The starting design was an antibody Fv set against a DUF3343 domain-containing protein from Clostridium intestinale. None of these binders was made or assayed, so all structures and effects on binding are predictions. Residues are numbered sequentially along each chain.

Target: MKIAYIVVFYSNSECLQLFKILKNKEFDISMIATPCTITAGCSRAIEFTENDLDKVIEEIKSNSIRIRNVYKRVINGKSLRYVLVKI

Starting design: VH: EVQLVESGGGLVQPGGSLRLSCAASGFTLYNYEMHWVRQAPGKGLEWVAYIFLDFDYTSYADSVKGRFTISADTSKNTAYLQMNSLRAEDTAVYYCARTHGPTRRGGRITLPSALAYWGQGTLVTVSS VL: DIQMTQSPSSLSASVGDRVTITCRASQSIGRSLAWYQQKPGKAPKLLIYSASTLESGVPSRFSGSRSGTDFTLTISSLQPEDFATYYCQQNSVNPYTFGQGTKVEIK

This is the structural model for those sequences.
């Protein structure tokens, strides 16, 4: 629970597609609103745990899902921030 | 309360076109998956297509891809199925249906996709 | 495409009988399975979603279960109004395929 990752998309349709793929394979994922610190728009993102990072990346690539970025959620005292993950 | 009313069915020749409408009331169509499901006479259910405007997403069964187009008009709260290049095997009762829709719990979004609400159906007959 | 194989295709039963209908998915769909009831000349009606969650207003004699890719609809004590055709549907991966249906008839 301390460490989470999110996938951010160019479009909500790509988010929906990946979400259904990962749910079908029973990944422990959640759909959330994209944090305001990342985007000003009304977009959705997929949250998952660090244990699944490599598998989620593999699914994104194997299903050719276009994504914007993957971020690591970092909690530093009272602040919460997102750090870009190089893929 | 939640109501779905299909219209636009009828008799059409092979190769012809027809547009079905699904007028929705009791909810805002934009927020829900709206599906078309068909049933040929004496046969089982076949999923056709859905639109999810909130996610800017459409999807089609292979049997209709390239011939049918699903769309919606939020100002009329109505979904449409444009059917082109119709074939005899497209003869069926066409139902529109809506899912339960998204729910939110602690910032997390749940997307159930079961078809909770159904219209009465409209018959499309493709015959010479 | 994910195929949904329903069995049996029909059955005859008496009021009060326990009825079991199965549906097998050709690949994993998680819990993304729904059961529908359809009577002649009527639209389908949702009974069970997410494999085992009872839809509001559906009698408790209906239940659903999952074991891997095998899903079961059970009617614990068949009532006269339960004579109908039952369909499963996976709603995990497009296209959202239905099983071929199971007709439950009076014996």
């Amino acid at each position: 629970m301390k460490i989470a990752y999110i996938v951010v998309f160019y479009s909500n349709s790509e988010c929906l597609q990946l979400f259904k793929i990962l749910k079908n394979k029973e990944f422990d994922i959640s759909m959330i609103a994209t944090p305001c610190t990342i985007t000003a728009g009304c977009s959705r993102a997929i949250e998952f745990t660090e244990n699944d990072l490599d598998k989620v990346i593999e699914e994104i690539k194997s299903n050719s899902i276009r994504i914007r970025n993957v971020y690591k959620r970092v909690i530093n005292g009272k602040s919460l921030r997102y750090v870009l993950v190089k893929i | 309360e939640v109501q779905l009313v299909e219209s636009g069915g009828g008799l059409v020749q092979p190769g012809g076109s027809l547009r079905l409408s699904c007028a929705a009331s009791g909810f805002t169509l934009y927020n829900y998956e709206m599906h078309w499901v068909r049933q040929a006479p004496g046969k089982g259910l076949e999923w056709v297509a859905y639109i999810f405007l909130d996610f800017d997403y459409t999807s089609y069964a292979d049997s209709v891809k390239g011939r049918f187009t699903i769309s919606a008009d939020t100002s009329k709260n109505t979904a449409y199925l444009q059917m082109n290049s119709l074939r005899a095997e497209d003869t069926a009762v066409y139902y529109c249906a809506r899912t339960h829709g998204p729910t939110r719990r602690g910032g997390r979004i749940t997307l159930p996709s079961a078809l909770a609400y159904w219209g009465q159906g409209t018959l499309v007959t493709v015959s010479s | 495409d994910i195929q949904m194989t329903q069995s049996p295709s029909s059955l005859s039963a008496s009021v009060g009988d326990r009825v079991t209908i199965t549906c097998r998915a050709s690949q994993s769909i998680g819990r993304s399975l729904a059961w529908y009831q359809q009577k002649p000349g009527k639209a389908p009606k949702l009974l069970i979603y997410s494999a085992s969650t009872l839809e509001s207003g559906v009698p408790s004699r209906f239940s659903g279960s999952r074991s891997g890719t095998d899903f079961t609809l059970t009617i614990s004590s068949l009532q006269p109004e339960d004579f109908a055709t039952y369909y499963c549907q996976q709603n995990s991966v497009n296209p959202y395929t239905f099983g071929q249906g199971t007709k439950v008839e009076i014996k």

In CDR-H2, VH Phe55 lay against target Asn12, Leu16, Met31 and Arg44, VH Tyr57 covered a helical surface nearby, and VH Asp54 paired with target Arg44. From CDR-H3, VH Ile109 and Leu111 converged on target Met31, while VH Arg108 formed a salt bridge with target Glu47. Target Lys20 made a salt bridge with VH Glu33 and hydrogen bonds with VH Tyr50, VH Ser113 and VL Tyr96. The VL loops gathered around target Asn24, and framework VL Arg66 paired with target Glu26.

Trial 1 combined three VH mutations: glycine in place of Phe55, arginine in place of Tyr57 and asparagine in place of Ile109. The result was a large predicted loss, and the variant could not be placed reliably on the target. The original side chains had together covered target Leu16 and Met31, a nonpolar patch probably ill served by glycine or polar groups, although no single mutation could be blamed. The starting sequence remained the working design.

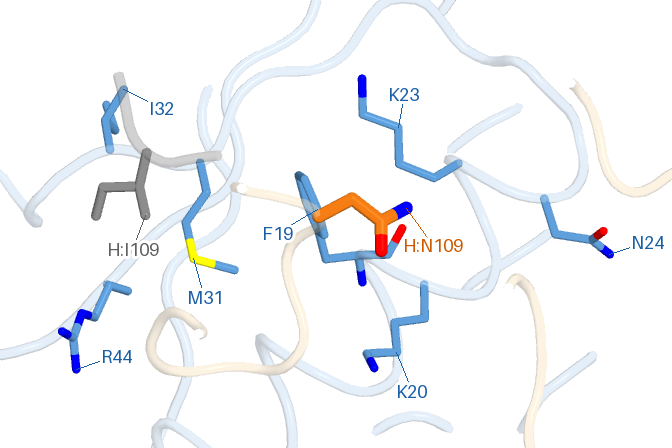
Asparagine (orange) in place of VH Ile109 (gray), overlaid on the earlier pose, with target residues including Phe19, Met31 and Ile32 in blue. These views use one predicted model apiece and draw its polar contacts as dashes; the discussion ignores those that don't recur across predictions.

Trial 2 put leucine in place of VH Tyr57, and the modelled interface deteriorated sharply. The tyrosine had rested on target Ser13, Leu16 and Gln17, whereas the leucine variant had no dependable pose. Hydrophobicity alone apparently could not replace a broad ring along this helix, and tyrosine was kept.

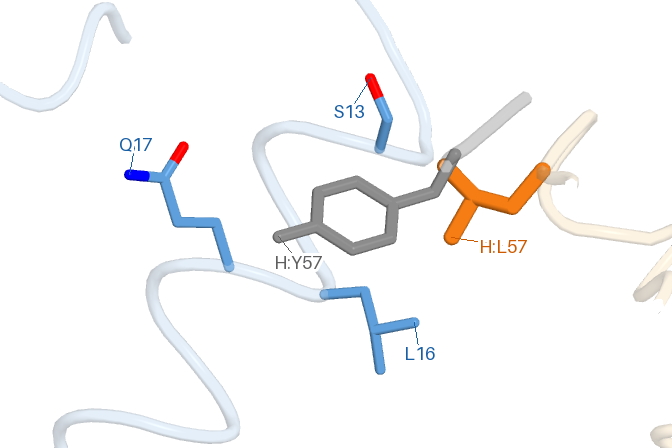
Leucine in place of VH Tyr57, with target Ser13, Leu16 and Gln17.

In trial 3, serine in place of VL Gly30 gave a predicted gain and entered the working design. This CDR-L1 glycine had only grazed target Asn24 and Glu26, but serine packed against Glu26. That added contact may have outweighed two changes elsewhere: VL Ser92 stopped packing against target Asn24, and VH Arg104 came near the similarly charged target Arg44.

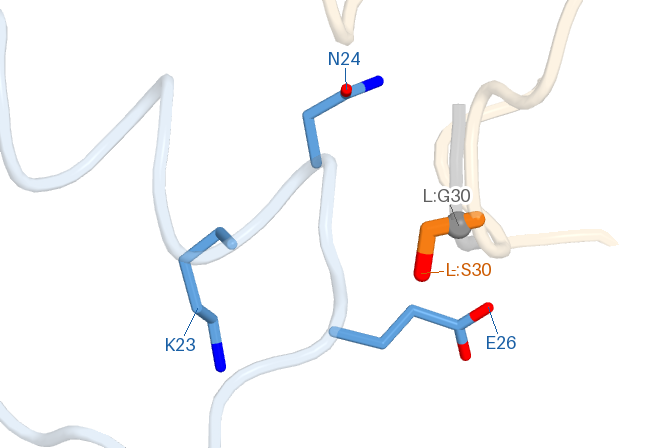
Serine in place of VL Gly30, with target Lys23, Asn24 and Glu26.

Leucine in place of VH Phe55, in trial 4, was expected to hurt badly and was discarded. The ring had spanned target Asn12, Leu16, Met31 and Arg44, and without it no convincing binding pose emerged. The smaller, branched leucine probably could not fill this space between the target's helix and strands.

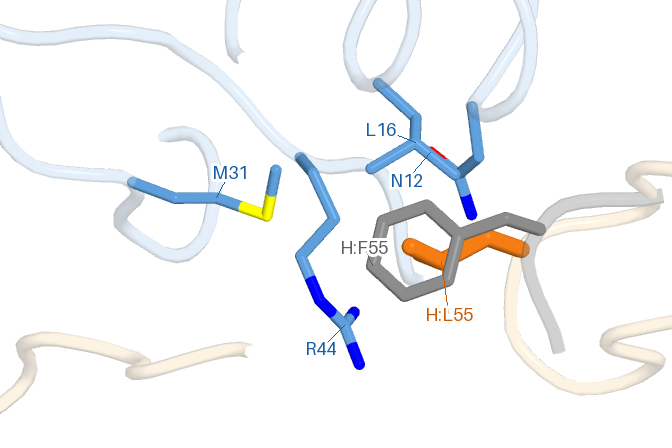
Leucine in place of VH Phe55, with target Asn12, Leu16, Met31 and Arg44.

Trial 5 put methionine in place of VH Phe55, for a large predicted loss. Methionine retained the ring's packing partners and the backbone hydrogen bond to target Ser13, and also reached target Cys15. Elsewhere, however, hydrogen bonds from VH Ser113 to target Lys20 and from VL Ser28 to target Asn24 disappeared, as did the salt bridge between VL Arg66 and target Glu26. Phenylalanine was retained; its rigid ring may have seated the whole Fv better than either aliphatic substitute.

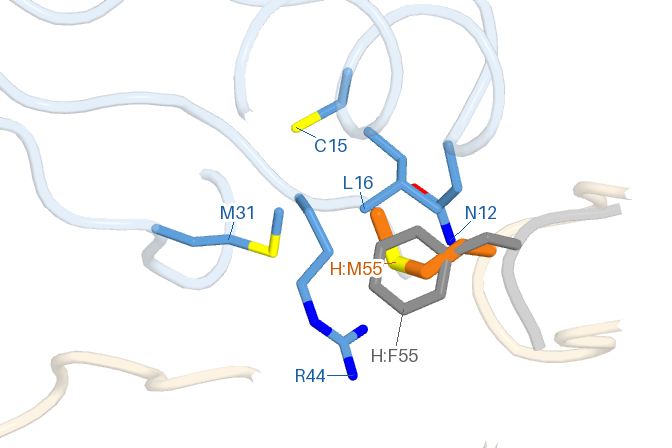
Methionine in place of VH Phe55, with target Asn12, Cys15, Leu16, Met31 and Arg44.

With glutamate in place of VL Ser30 in trial 6, the modelled interface deteriorated severely. Serine had lain against target Glu26, so a longer, negatively charged side chain plausibly brought repulsion or crowding. The variant's pose was too uncertain to confirm this, and serine stayed.

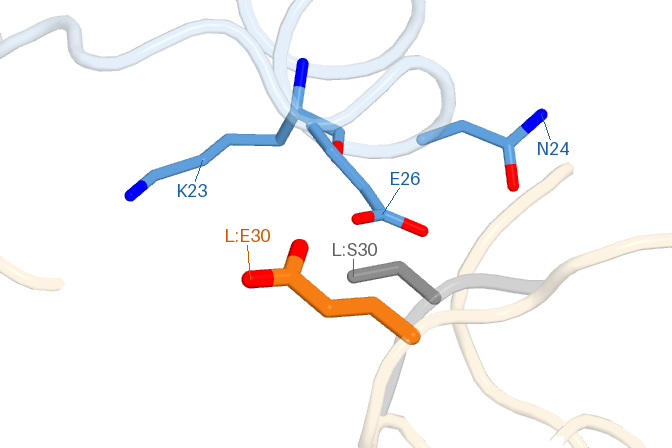
Glutamate in place of VL Ser30, with target Lys23, Asn24 and Glu26.

Trial 7, glycine in place of VL Ser92, left predicted binding essentially unchanged and was not adopted. This CDR-L3 serine had hydrogen-bonded to target Asn24, whereas glycine only brushed target Lys20 and Asn24. That particular bond therefore seemed to contribute little.

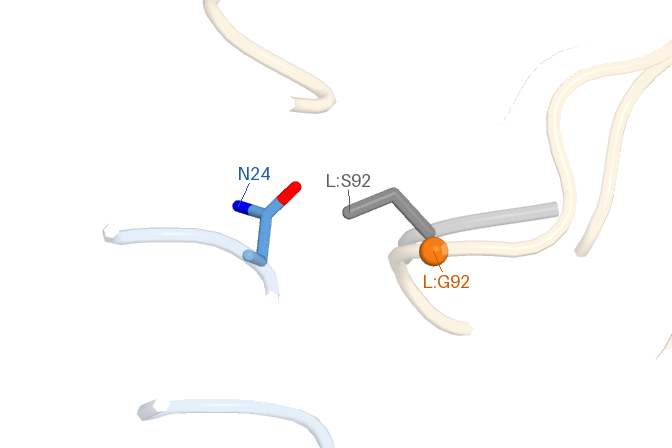
Glycine in place of VL Ser92, with target Asn24.

In trial 8, glutamine in place of VH Asp54 produced a large predicted loss. The salt bridge to target Arg44 became a hydrogen bond, and VH Arg104 no longer lay near that arginine. Relief of this like-charge approach did not compensate, suggesting that the short, negatively charged aspartate mattered, and it was kept.

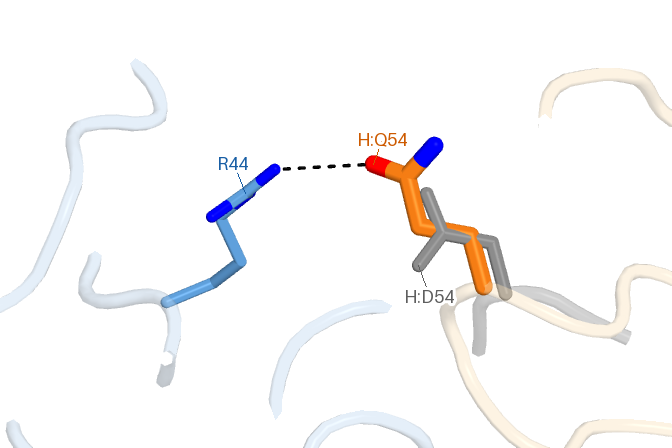
Glutamine in place of VH Asp54, with target Arg44.

Trial 9 introduced lysine in place of VH Asp56, which was expected to hurt considerably and was dropped. Both residues made only marginal contact with target Ser13, so direct contacts did not explain the result. Reversing the charge may have disturbed CDR-H2 or its electrostatic match to the target.

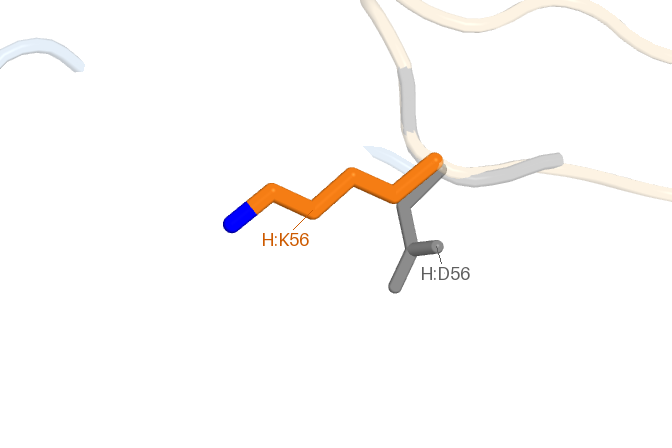
Lysine in place of VH Asp56, with no target residue near enough to be drawn.

Proline in place of VH Gly107, in trial 10, brought a large predicted loss. The glycine had only skimmed target Met31, Ile32 and Ala33, yet the variant lacked a trustworthy pose. Proline restricts the backbone and may have prevented CDR-H3 from lying along this target strand. The working design kept glycine.

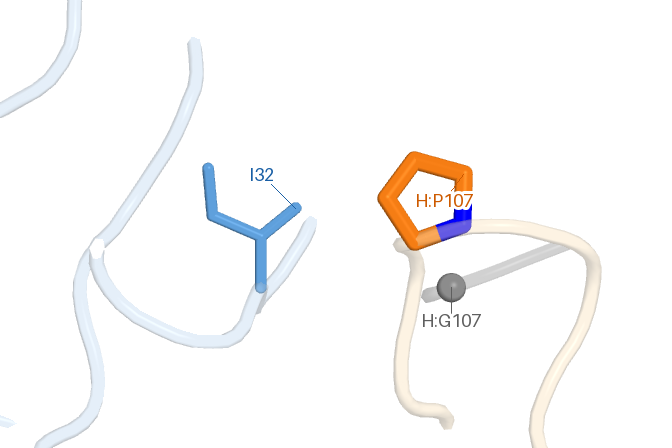
Proline in place of VH Gly107, with target Ile32.

Trial 11 placed three mutations in VH: alanine in place of Phe52, leucine in place of Phe55 and phenylalanine in place of Tyr57. The modelled interface deteriorated greatly, leaving no reliable pose, and the set was rejected. All three original rings had bordered target Leu16, although Phe52 did so only lightly. Leucine at VH position 55 had already been damaging alone, so the effects of the other two mutations remained unresolved.

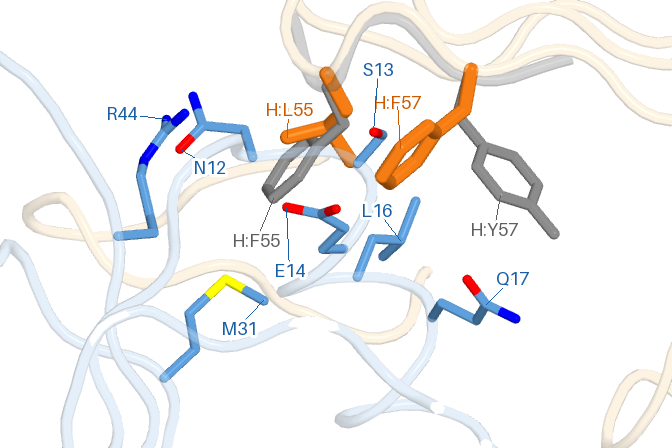
Leucine in place of VH Phe55 and phenylalanine in place of VH Tyr57, overlaid on the earlier pose, with target residues including Ser13, Leu16, Met31 and Arg44.

In trial 12, valine in place of VL Ile29 was expected to help, and it joined the working design. Either side chain left this residue only glancingly in touch with target Asn24, so the contacts offered no explanation. The smaller valine may have let CDR-L1 settle more favorably.

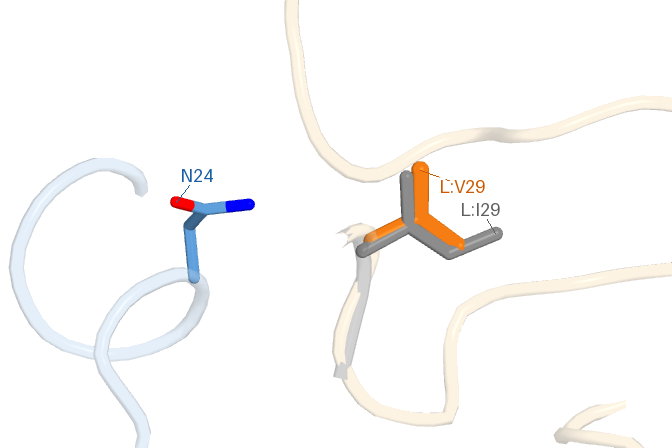
Valine in place of VL Ile29, with target Asn24.

Trial 13 put leucine in place of VH Tyr50, with no appreciable predicted effect, and was not carried forward. In the working design, this tyrosine no longer bonded to target Lys20 and scarcely reached target Leu16. Leucine made no consistent target contact, while VH Tyr57 lost its packing against target Ser13 and VH Ser113 its bond to target Lys20. These interactions appeared dispensable in this setting.

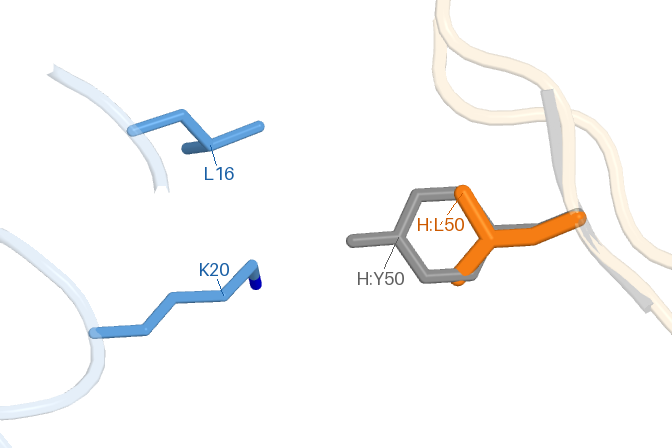
Leucine in place of VH Tyr50, with target Leu16 and Lys20.

With asparagine in place of VL Arg31 in trial 14, the modelled interface neither improved nor deteriorated noticeably. Neither residue engaged the target steadily, which probably accounted for the tolerance, and arginine remained.

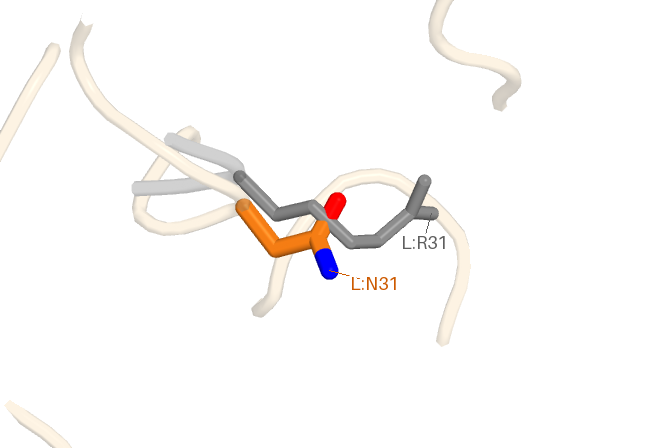
Asparagine in place of VL Arg31, with no target residue near enough to be drawn.

Trial 15 combined three VL mutations: glycine in place of Ser30, serine in place of Pro95 and asparagine in place of Tyr96. The modelled interface improved, and all three were kept. VL Ser30 had been resting against target Asn24 and Glu26, and the restored glycine instead formed a backbone-to-backbone hydrogen bond with Asn24. VL position 95 had no persistent target contact before or after, and VL Asn96 did not replace the tyrosine's bond to target Lys20.

Elsewhere, VH Phe52 gained packing against target Leu16 and VH Tyr57 against target Gln17, while VL Ser32 gained a hydrogen bond to target Asn24. VL Ser28 lost its backbone bond to target Asn24, VL Val93 its packing there, and VH Ser113 its bond to target Lys20. This pattern suggested a modest reseating of the Fv that could not be credited to any one mutation. Since serine had earlier outperformed glycine at VL position 30, the preference there may have depended on the surrounding residues.

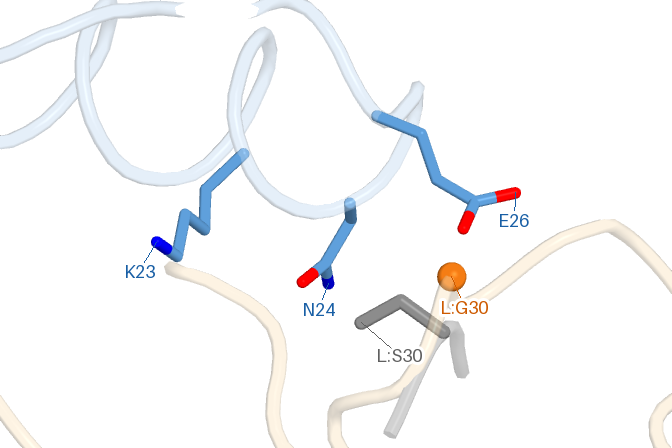
Glycine in place of VL Ser30, with target Lys23, Asn24 and Glu26.

The design from trial 15 was the best overall, with a confidently modelled interface and a large predicted gain over the start. Its VH was unchanged, and its VL carried valine in place of Ile29, serine in place of Pro95 and asparagine in place of Tyr96.

Final design: VH: EVQLVESGGGLVQPGGSLRLSCAASGFTLYNYEMHWVRQAPGKGLEWVAYIFLDFDYTSYADSVKGRFTISADTSKNTAYLQMNSLRAEDTAVYYCARTHGPTRRGGRITLPSALAYWGQGTLVTVSS VL: DIQMTQSPSSLSASVGDRVTITCRASQSVGRSLAWYQQKPGKAPKLLIYSASTLESGVPSRFSGSRSGTDFTLTISSLQPEDFATYYCQQNSVNSNTFGQGTKVEIK

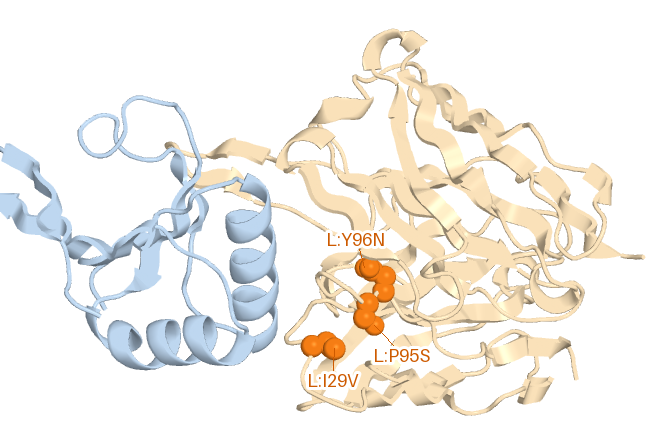
The final complex, with the target in pale blue, the binder in pale orange and side chains that differ from the start as orange spheres.

For this target, the predictions favored aromatic cover around target Leu16, from phenylalanine at VH position 55 and tyrosine at 57. They also favored aspartate at VH position 54, facing target Arg44. Hydrophobic VH Ile109 and Leu111 against target Met31 were retained, as were salt bridges from VH Glu33, VH Arg108 and VL Arg66 to target Lys20, Glu47 and Glu26 respectively, although none of these residues was varied alone. The predicted gains came from VL, with valine at position 29, a small residue at 30 beside target Asn24 and Glu26, and Ser95 and Asn96 in combination with Gly30. VH position 50 and VL positions 31 and 92 tolerated the substitutions tried. The predictions argued against aliphatic replacements at VH positions 55 and 57, glutamine at VH 54, lysine at VH 56, proline at VH 107, and glutamate at VL 30 next to target Glu26.